Client: What is the target?

Consultant: An MGMT family protein from Neisseriales, possibly just one domain of it. The site spans helices and the loops beside them, mixing hydrophobic patches with acidic side chains.

Client: Here is the target sequence: MVSAATIKEAVYLVVAAIPSGHVMTYGDIAAMAGWPGRARMVGQLLGSLPEDTQLPWWRVVNAGRTISRRGLTGHDDLQRLILVEEGVTFETNHKIPLRYFYRPASVG

And the starting nanobody: EVQLAESGGGLVEPGGSLRLSCAASGRTSGIIAMGWGRQAPGKQRELVATILSFGRTVYVDSVKGRFTISRDNAKNTVYLQMNSLKPEDTAVYYCNALRMDGGGGFDFSWGQGTQVTVSS

Modelled complex:
């Protein structure tokens, strides 16, 4: 049985590897960490980061997510601001183009 | 909940400077970002500047080079130094904070706002 600490470490390593200007979905992170279908677990782990964390939590997005530019939630607006600063250009439908989605070569 | 108190707004001539302050109190553990937004009359509120807990700063293009955000982590206080102010910077400026809630989500809070007016 794989321990919770081992799962957490695997998820954090995947997130840490997301380059500036790129994103991954919660589901993609779960699958790459060895736990396909466990997107909620990834969200819970990211919500427990230390407050001084340097992990790039803003590079993690929901599948099919449209990010509003109009402050529907402050978190979405902040995430967009940081991603734009990193070079992401959102589509007119407010989706992130597929070219910004990170796919390491070892992803099965 | 996080409580945010802004101060430092006022009336200033074009080209002038103001320094805004915001102190966070209440449930301040887990704050991973603090910053500023603004709302001009008849417009939607927009983010202006953010500082992440490890010191990275991000700005909207319209204020780059003129505004500087900084943070005193010991006091959970952020500052916005606004230089070379323009009439289009006129707005109510709101402090904000992003806190992790420990359950896999984020809480984003806004303050009550401080008025900045840039007018000759």
């Amino acid at each position: 049985m794989v321990s919770a600490a081992t799962i957490k470490e695997a998820v954090y390593l995947v997130v840490a590897a997301i380059p500036s200007g790129h994103v991954m979905t919660y589901g993609d992170i779960a699958a790459m960490a060895g736990w396909p279908g466990r997107a909620r677990m990834v969200g819970q782990l990211l919500g427990s980061l230390p407050e001084d964390t340097q992990l790039p939590w803003w590079r993690v997005v929901n599948a099919g997510r449209t990010i509003s530019r109009r402050g529907l939630t402050g978190h979405d607006d902040l995430q967009r601001l940081i991603l734009v600063e990193e070079g992401v250009t959102f589509e007119t439908n407010h989706k992130i183009p597929l070219r910004y989605f990170y796919r390491p070569a070892s992803v099965g | 909940e996080v409580q945010l108190a802004e101060s430092g707004g006022g009336l200033v001539e074009p080209g002038g400077s103001l320094r805004l302050s915001c102190a966070a109190s209440g449930r301040t553990s887990g704050i991973i970002a603090m910053g500023w937004g603004r709302q001009a009359p008849g417009k939607q509120r927009e983010l202006v500047a953010t500082i992440l807990s490890f010191g990275r700063t991000v700005y909207v293009d319209s204020v780059k080079g003129r505004f500087t955000i900084s943070r005193d982590n010991a006091k959970n206080t952020v500052y916005l130094q606004m230089n070379s102010l323009k009439p289009e910077d006129t707005a109510v400026y709101y402090c904000n904070a992003l806190r992790m809630d420990g359950g896999g989500g984020f809480d984003f809070s806004w303050g009550q706002g401080t008025q900045v007016t840039v007018s000759s």

How do they meet?

Consultant: All structures and outcomes here are predictions from computed interfaces, not measurements. Numbering is sequential along each chain. Binder L47, L52, V58 and L98 cover a patch formed by target W57, W58, L78, L81 and I82. Binder CDR1 lies against target E51, while binder R56 forms salt bridges with target E85 and E86.

Client: If you tried T50I/S53T in the binder, what would you anticipate?

Consultant: A large predicted decline. In CDR2, T50 rests on target L78 and S53 hydrogen-bonds to the target's E51 backbone. The variant has no reliable pose, so the cause is unclear.

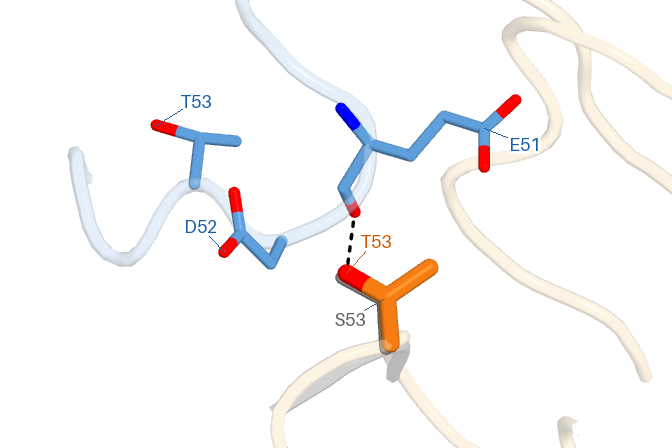
S53T near target E51, D52 and T53, with the old side chain gray, the new one orange and target residues blue. In every panel, a dashed line is a polar contact in that particular model; the text goes by what most predictions agree on, which may be fewer bonds.

Client: Suppose someone swapped in T28K/M100E. Would that be an upgrade?

Consultant: No, a predicted downgrade. Position 28 only grazes target E51 either way. In CDR3, E100 keeps methionine's contacts with target G47 and L49 and adds hydrogen bonds to the S48 and L49 backbone. Partly burying a charge may cost more than those repay.

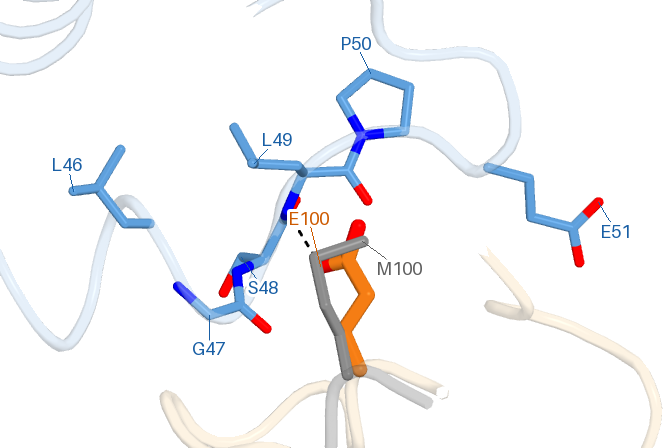
M100E beside target G47, S48 and L49.

Client: Is L98Y/G104S predicted to bind less well than the parent sequence?

Consultant: Yes, less well. In CDR3, Y98 gains a hydrogen bond to the target's G74 backbone but gives up leucine's contact with W57, and binder F108 leaves target L78. S104 hardly reaches the target. The larger ring may disturb hydrophobic packing.

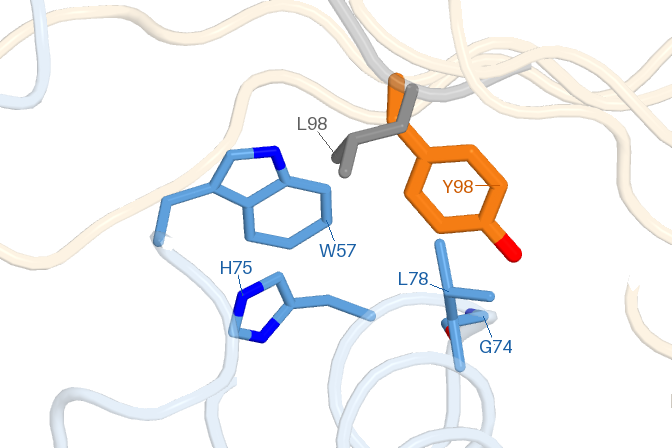
L98Y among target W57, G74, H75 and L78.

Client: Might I31V/L52P/Y59Q be expected to bind more poorly?

Consultant: Yes, much poorer binding is expected, with no dependable pose. Binder I31 and Y59 are peripheral, but L52 sits on target W58 and I82. Proline could distort CDR2 there, though it isn't tested alone.

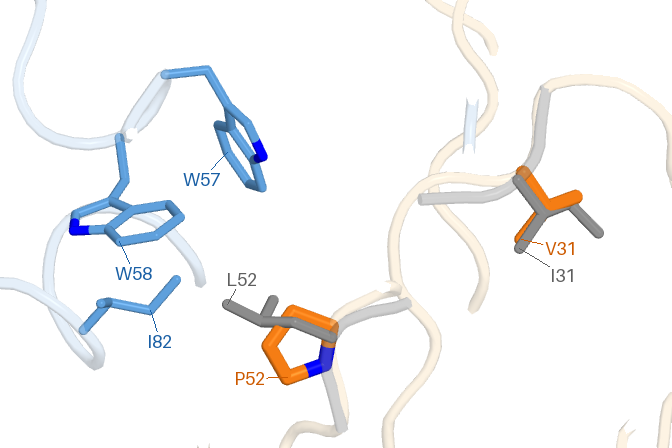
L52P and I31V overlaid on the parent's pose, with target W57, W58 and I82.

Client: What outcome would you anticipate from I32V/R56H/V58I?

Consultant: A steep predicted decline, and no trustworthy pose. Binder I32 contacts target E51 and W57, and V58 contacts L81, I82 and E85. Shorter and mostly uncharged, histidine would probably struggle to replace arginine's salt bridges to target E85 and E86.

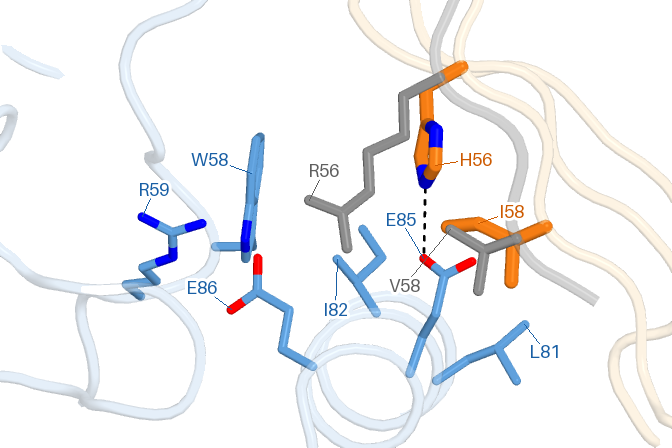
V58I and R56H near target L81, I82, E85 and E86.

Client: Would swapping in A33L/F108Q be an upgrade?

Consultant: No, a major predicted downgrade, without a credible pose. Binder A33 skims target L78, while F108 lies against G74, H75 and L78. Crowding at 33 or losing the ring at 108 could be responsible.

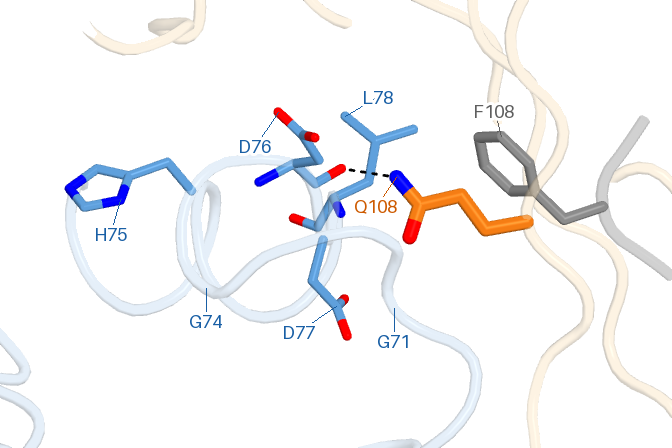
F108Q near target G74, H75 and L78.

Client: Does I31H/Y59M bind less well than the parent sequence?

Consultant: Yes, less well in the prediction. Position 31 still only brushes target E51, and position 59 stays marginal near L81. Binder L98 loses target L78, but the contacts offer no clear explanation.

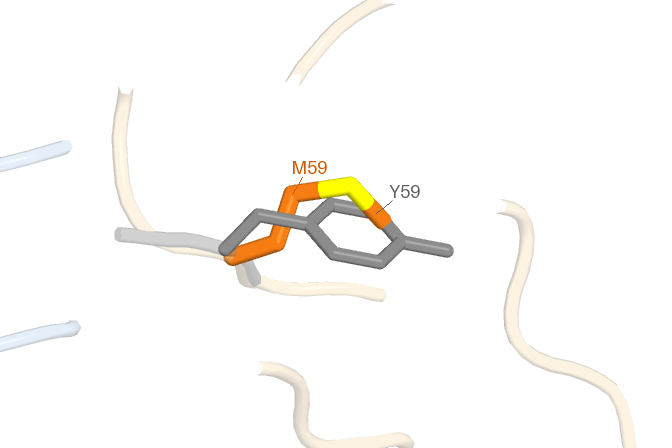
Y59M, with no target residue close enough to draw.

Client: Might G102A/G103N be expected to bind more poorly?

Consultant: Yes, poorer binding is expected. These CDR3 positions hover near target Q44 and G47 before and after. Elsewhere, target E85 trades its salt bridge with binder R56 for one with K64. Replacing flexible glycines may strain the loop.

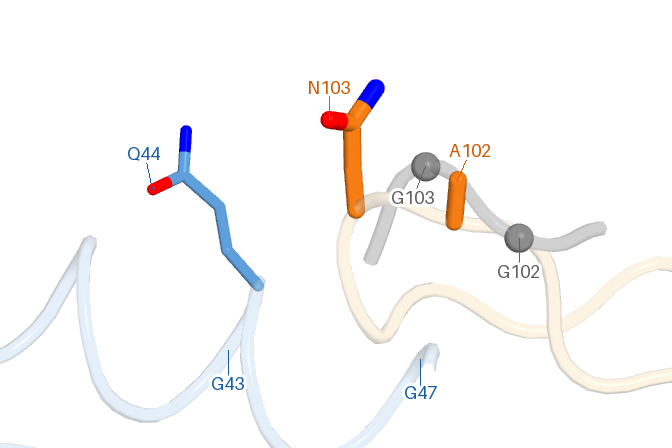
G102A and G103N near target G43, Q44 and G47.

Client: If you tried M100F/G103D, what would you anticipate?

Consultant: A predicted decline. Binder F100 touches target G47 and L49 just as methionine does, and D103, like glycine, scarcely meets Q44. The contacts leave this unexplained.

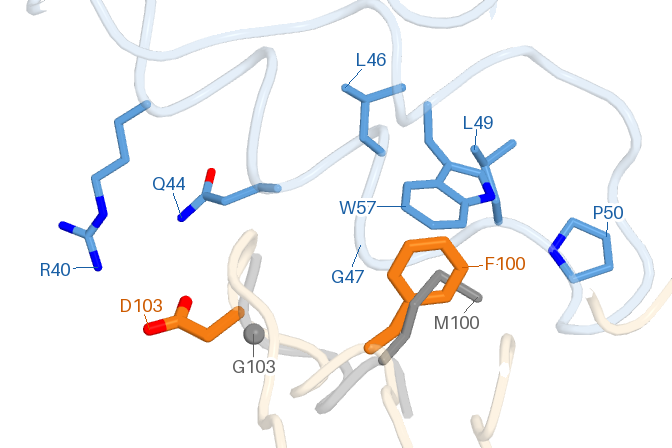
M100F and G103D near target Q44, G47 and L49.

Client: Suppose someone swapped in T28K/L98G. An upgrade?

Consultant: No, more of a wash in the prediction. Binder K28 stays peripheral, and G98 loses leucine's contacts with target W57, H75 and L78. CDR3 seems to compensate: F106 reaches target L78, M100 reaches L46, and the G104 backbone hydrogen-bonds to Y26.

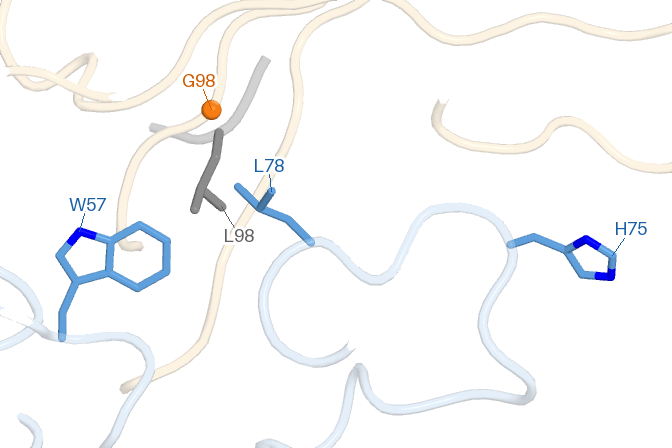
L98G near target W57, H75 and L78.

Client: Is G30R/F54L predicted to bind less well than the parent sequence?

Consultant: No, about as well. Binder R30 keeps the backbone hydrogen bond to target E51 and adds bonds to the S48 and L49 backbone. The smaller L54 retains target Q54 but loses W58. Gain and loss may cancel, and the starting sequence remains the parent.

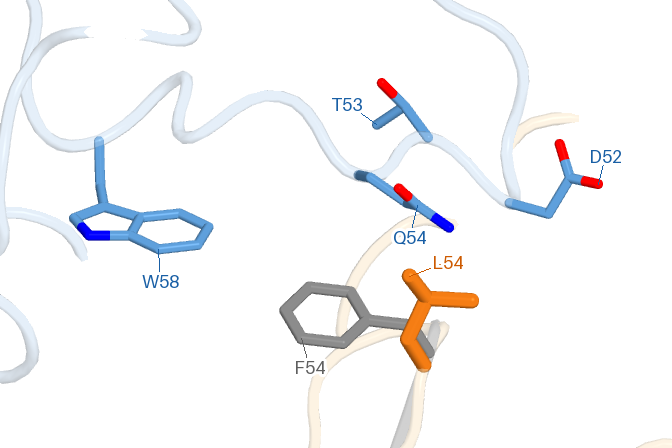
F54L near target Q54 and W58.

Client: Might I32R/G105R be expected to bind more poorly?

Consultant: No, it should bind better, and it becomes the parent sequence. In CDR1, R32 keeps isoleucine's contacts with target E51 and W57 and adds hydrogen bonds to the L46 and L49 backbone. Arginine's long stem can pack while its tip donates to carbonyls. Binder R105 contacts target R69 despite their like charges. The pose also shifts, so credit is hard to assign.

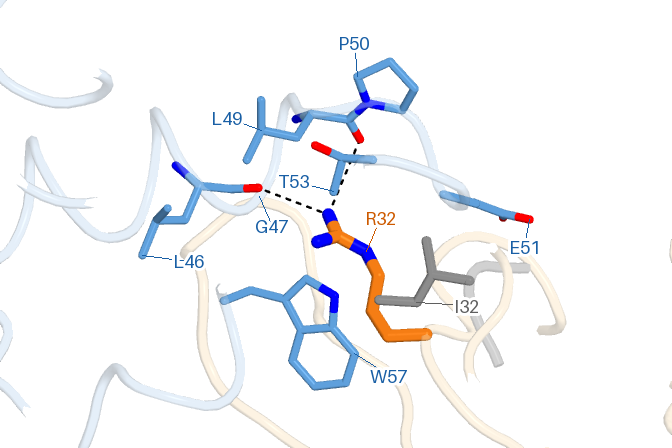
I32R among target L46, L49, E51 and W57.

Client: What would you anticipate from T28N/R32Q/F108T?

Consultant: A predicted decline. Binder Q32 keeps target W57 but loses arginine's backbone hydrogen bonds and E51 contact. T108 largely surrenders the ring's packing, by now on target L72 and D77, while N28 stays marginal. Either loss could matter.

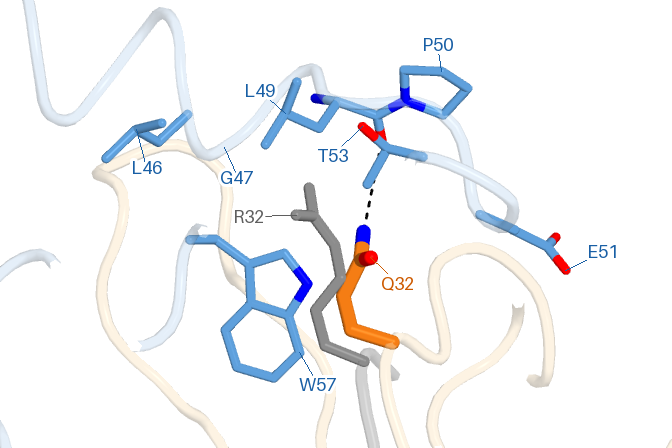
R32Q near target L46, L49, E51 and W57.

Client: Would G35F/F54S/V58D be an upgrade?

Consultant: No, a severe predicted downgrade, with no convincing pose. The mutations add bulk where binder G35 skims target L78, remove a ring from target D52, Q54 and W58, and put an acid beside target L81, I82 and E85. Each could plausibly hurt.

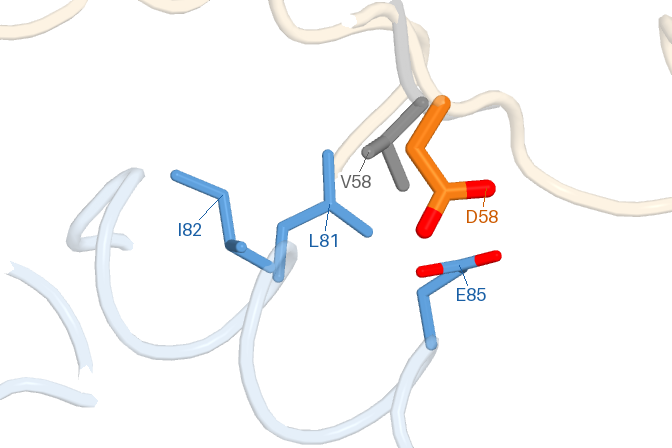
V58D overlaid on the parent's pose, near target L81, I82 and E85.

Client: Does R32I/R56K/G103A bind less well than the parent sequence?

Consultant: Yes, far less well by prediction, and the pose is unreliable. Isoleucine's side chain cannot hydrogen-bond to the target's L46 and L49 backbone, and lysine may span target E85 and E86 less effectively than arginine. Binder G103 has little contact to lose.

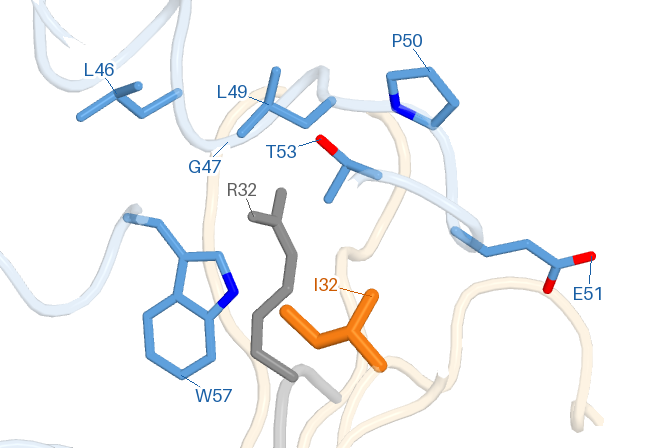
R32I near target L46, L49, E51 and W57.

Client: Might R32Q/F54Y be expected to bind more poorly?

Consultant: Yes, much poorer binding is expected. Binder Q32 bonds to the target's P50 backbone instead of L46 and L49, and Y54 keeps target Q54 and W58 but loses D52. Binder G30 also loses its bond to target E51. Every replacement of R32 comes with a predicted decline, suggesting it matters, though none is isolated.

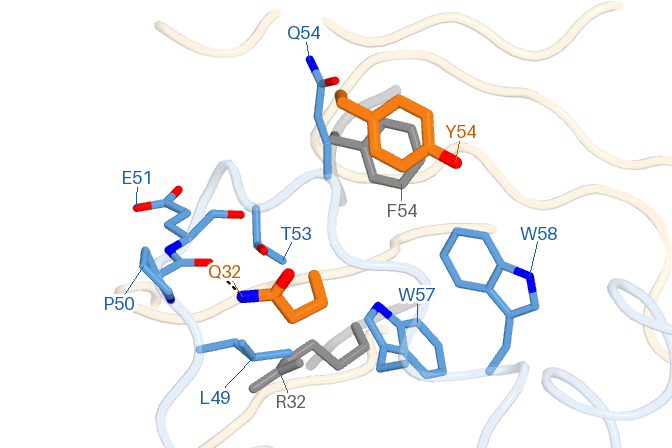
R32Q and F54Y near target P50, E51, Q54, W57 and W58.

Client: If you tried S53R/G102T, what would you anticipate?

Consultant: A predicted improvement, so both mutations enter the parent sequence. Binder R53 keeps serine's contact with target D52 and adds packing and a salt bridge with E51. T102, like glycine, only skirts target G43, Q44 and G47. Charge pairing with the acidic loop is the likelier, though unproven, explanation.

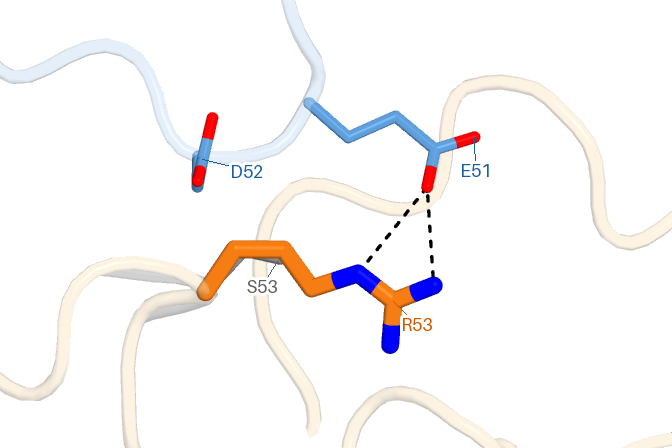
S53R beside target E51 and D52.

Client: Suppose someone swapped in M100W/R105G/F106Q. Would that be an upgrade?

Consultant: Yes, a predicted upgrade, and all are kept. Binder W100 retains target L46 and G47, and its broad ring also reaches Y26. Q106 exchanges packing on target W57 and Q79 for hydrogen bonds to Y26 and R69. Position 105, by now hardly in contact, returns to glycine. The new contacts may work together.

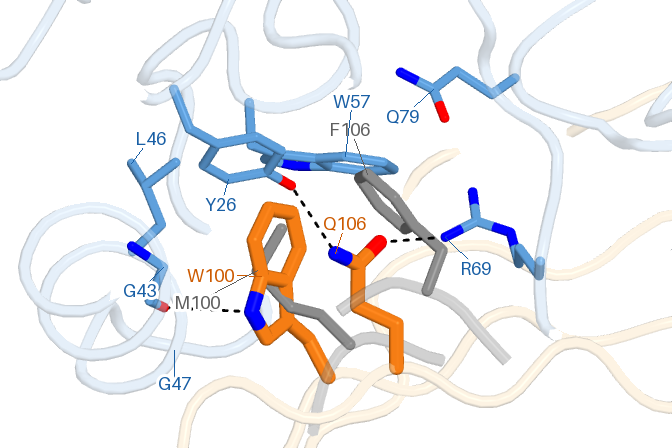
M100W and F106Q near target Y26, L46, G47 and R69.

Client: Which design is best overall?

Consultant: That last one, carrying I32R/S53R/M100W/G102T/F106Q. It is predicted to bind far better than the start, with a confidently modelled interface.

Its sequence is: EVQLAESGGGLVEPGGSLRLSCAASGRTSGIRAMGWGRQAPGKQRELVATILRFGRTVYVDSVKGRFTISRDNAKNTVYLQMNSLKPEDTAVYYCNALRWDTGGGQDFSWGQGTQVTVSS

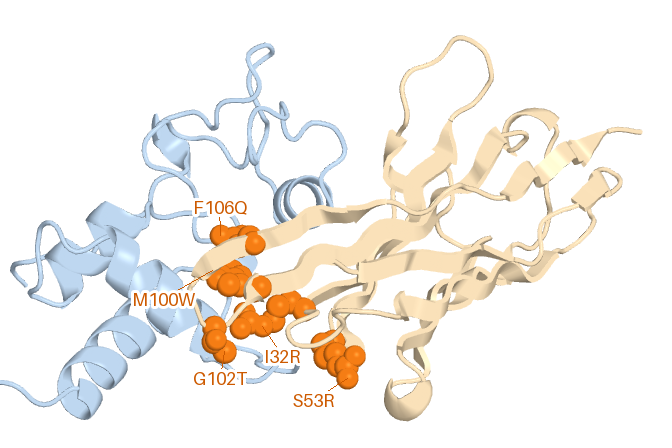
The final complex, with the target pale blue, the binder pale orange and side chains that differ from the start as orange spheres.

Client: So what does this target want from a binder?

Consultant: The predictions favor a hydrophobic center with well-placed polar groups around it. Binder L47, L52, V58 and F108 cover the target's W57, W58, L78, L81 and I82 patch, with F54 at its edge. Binder L98 contributes but appears dispensable.

They favor arginine at binder 32 for the target's L46 and L49 backbone, at 53 for E51, and at 56 for E85 and E86. In CDR3, they favor tryptophan at 100 together with glutamine at 106, engaging target Y26 and R69.

They disfavor proline at binder 52, acids at 58 or 100, bulk at 33 or 35, tyrosine at 98, polar residues at 108, and replacing R32 or R56. Since every round combines mutations, these preferences remain inferences.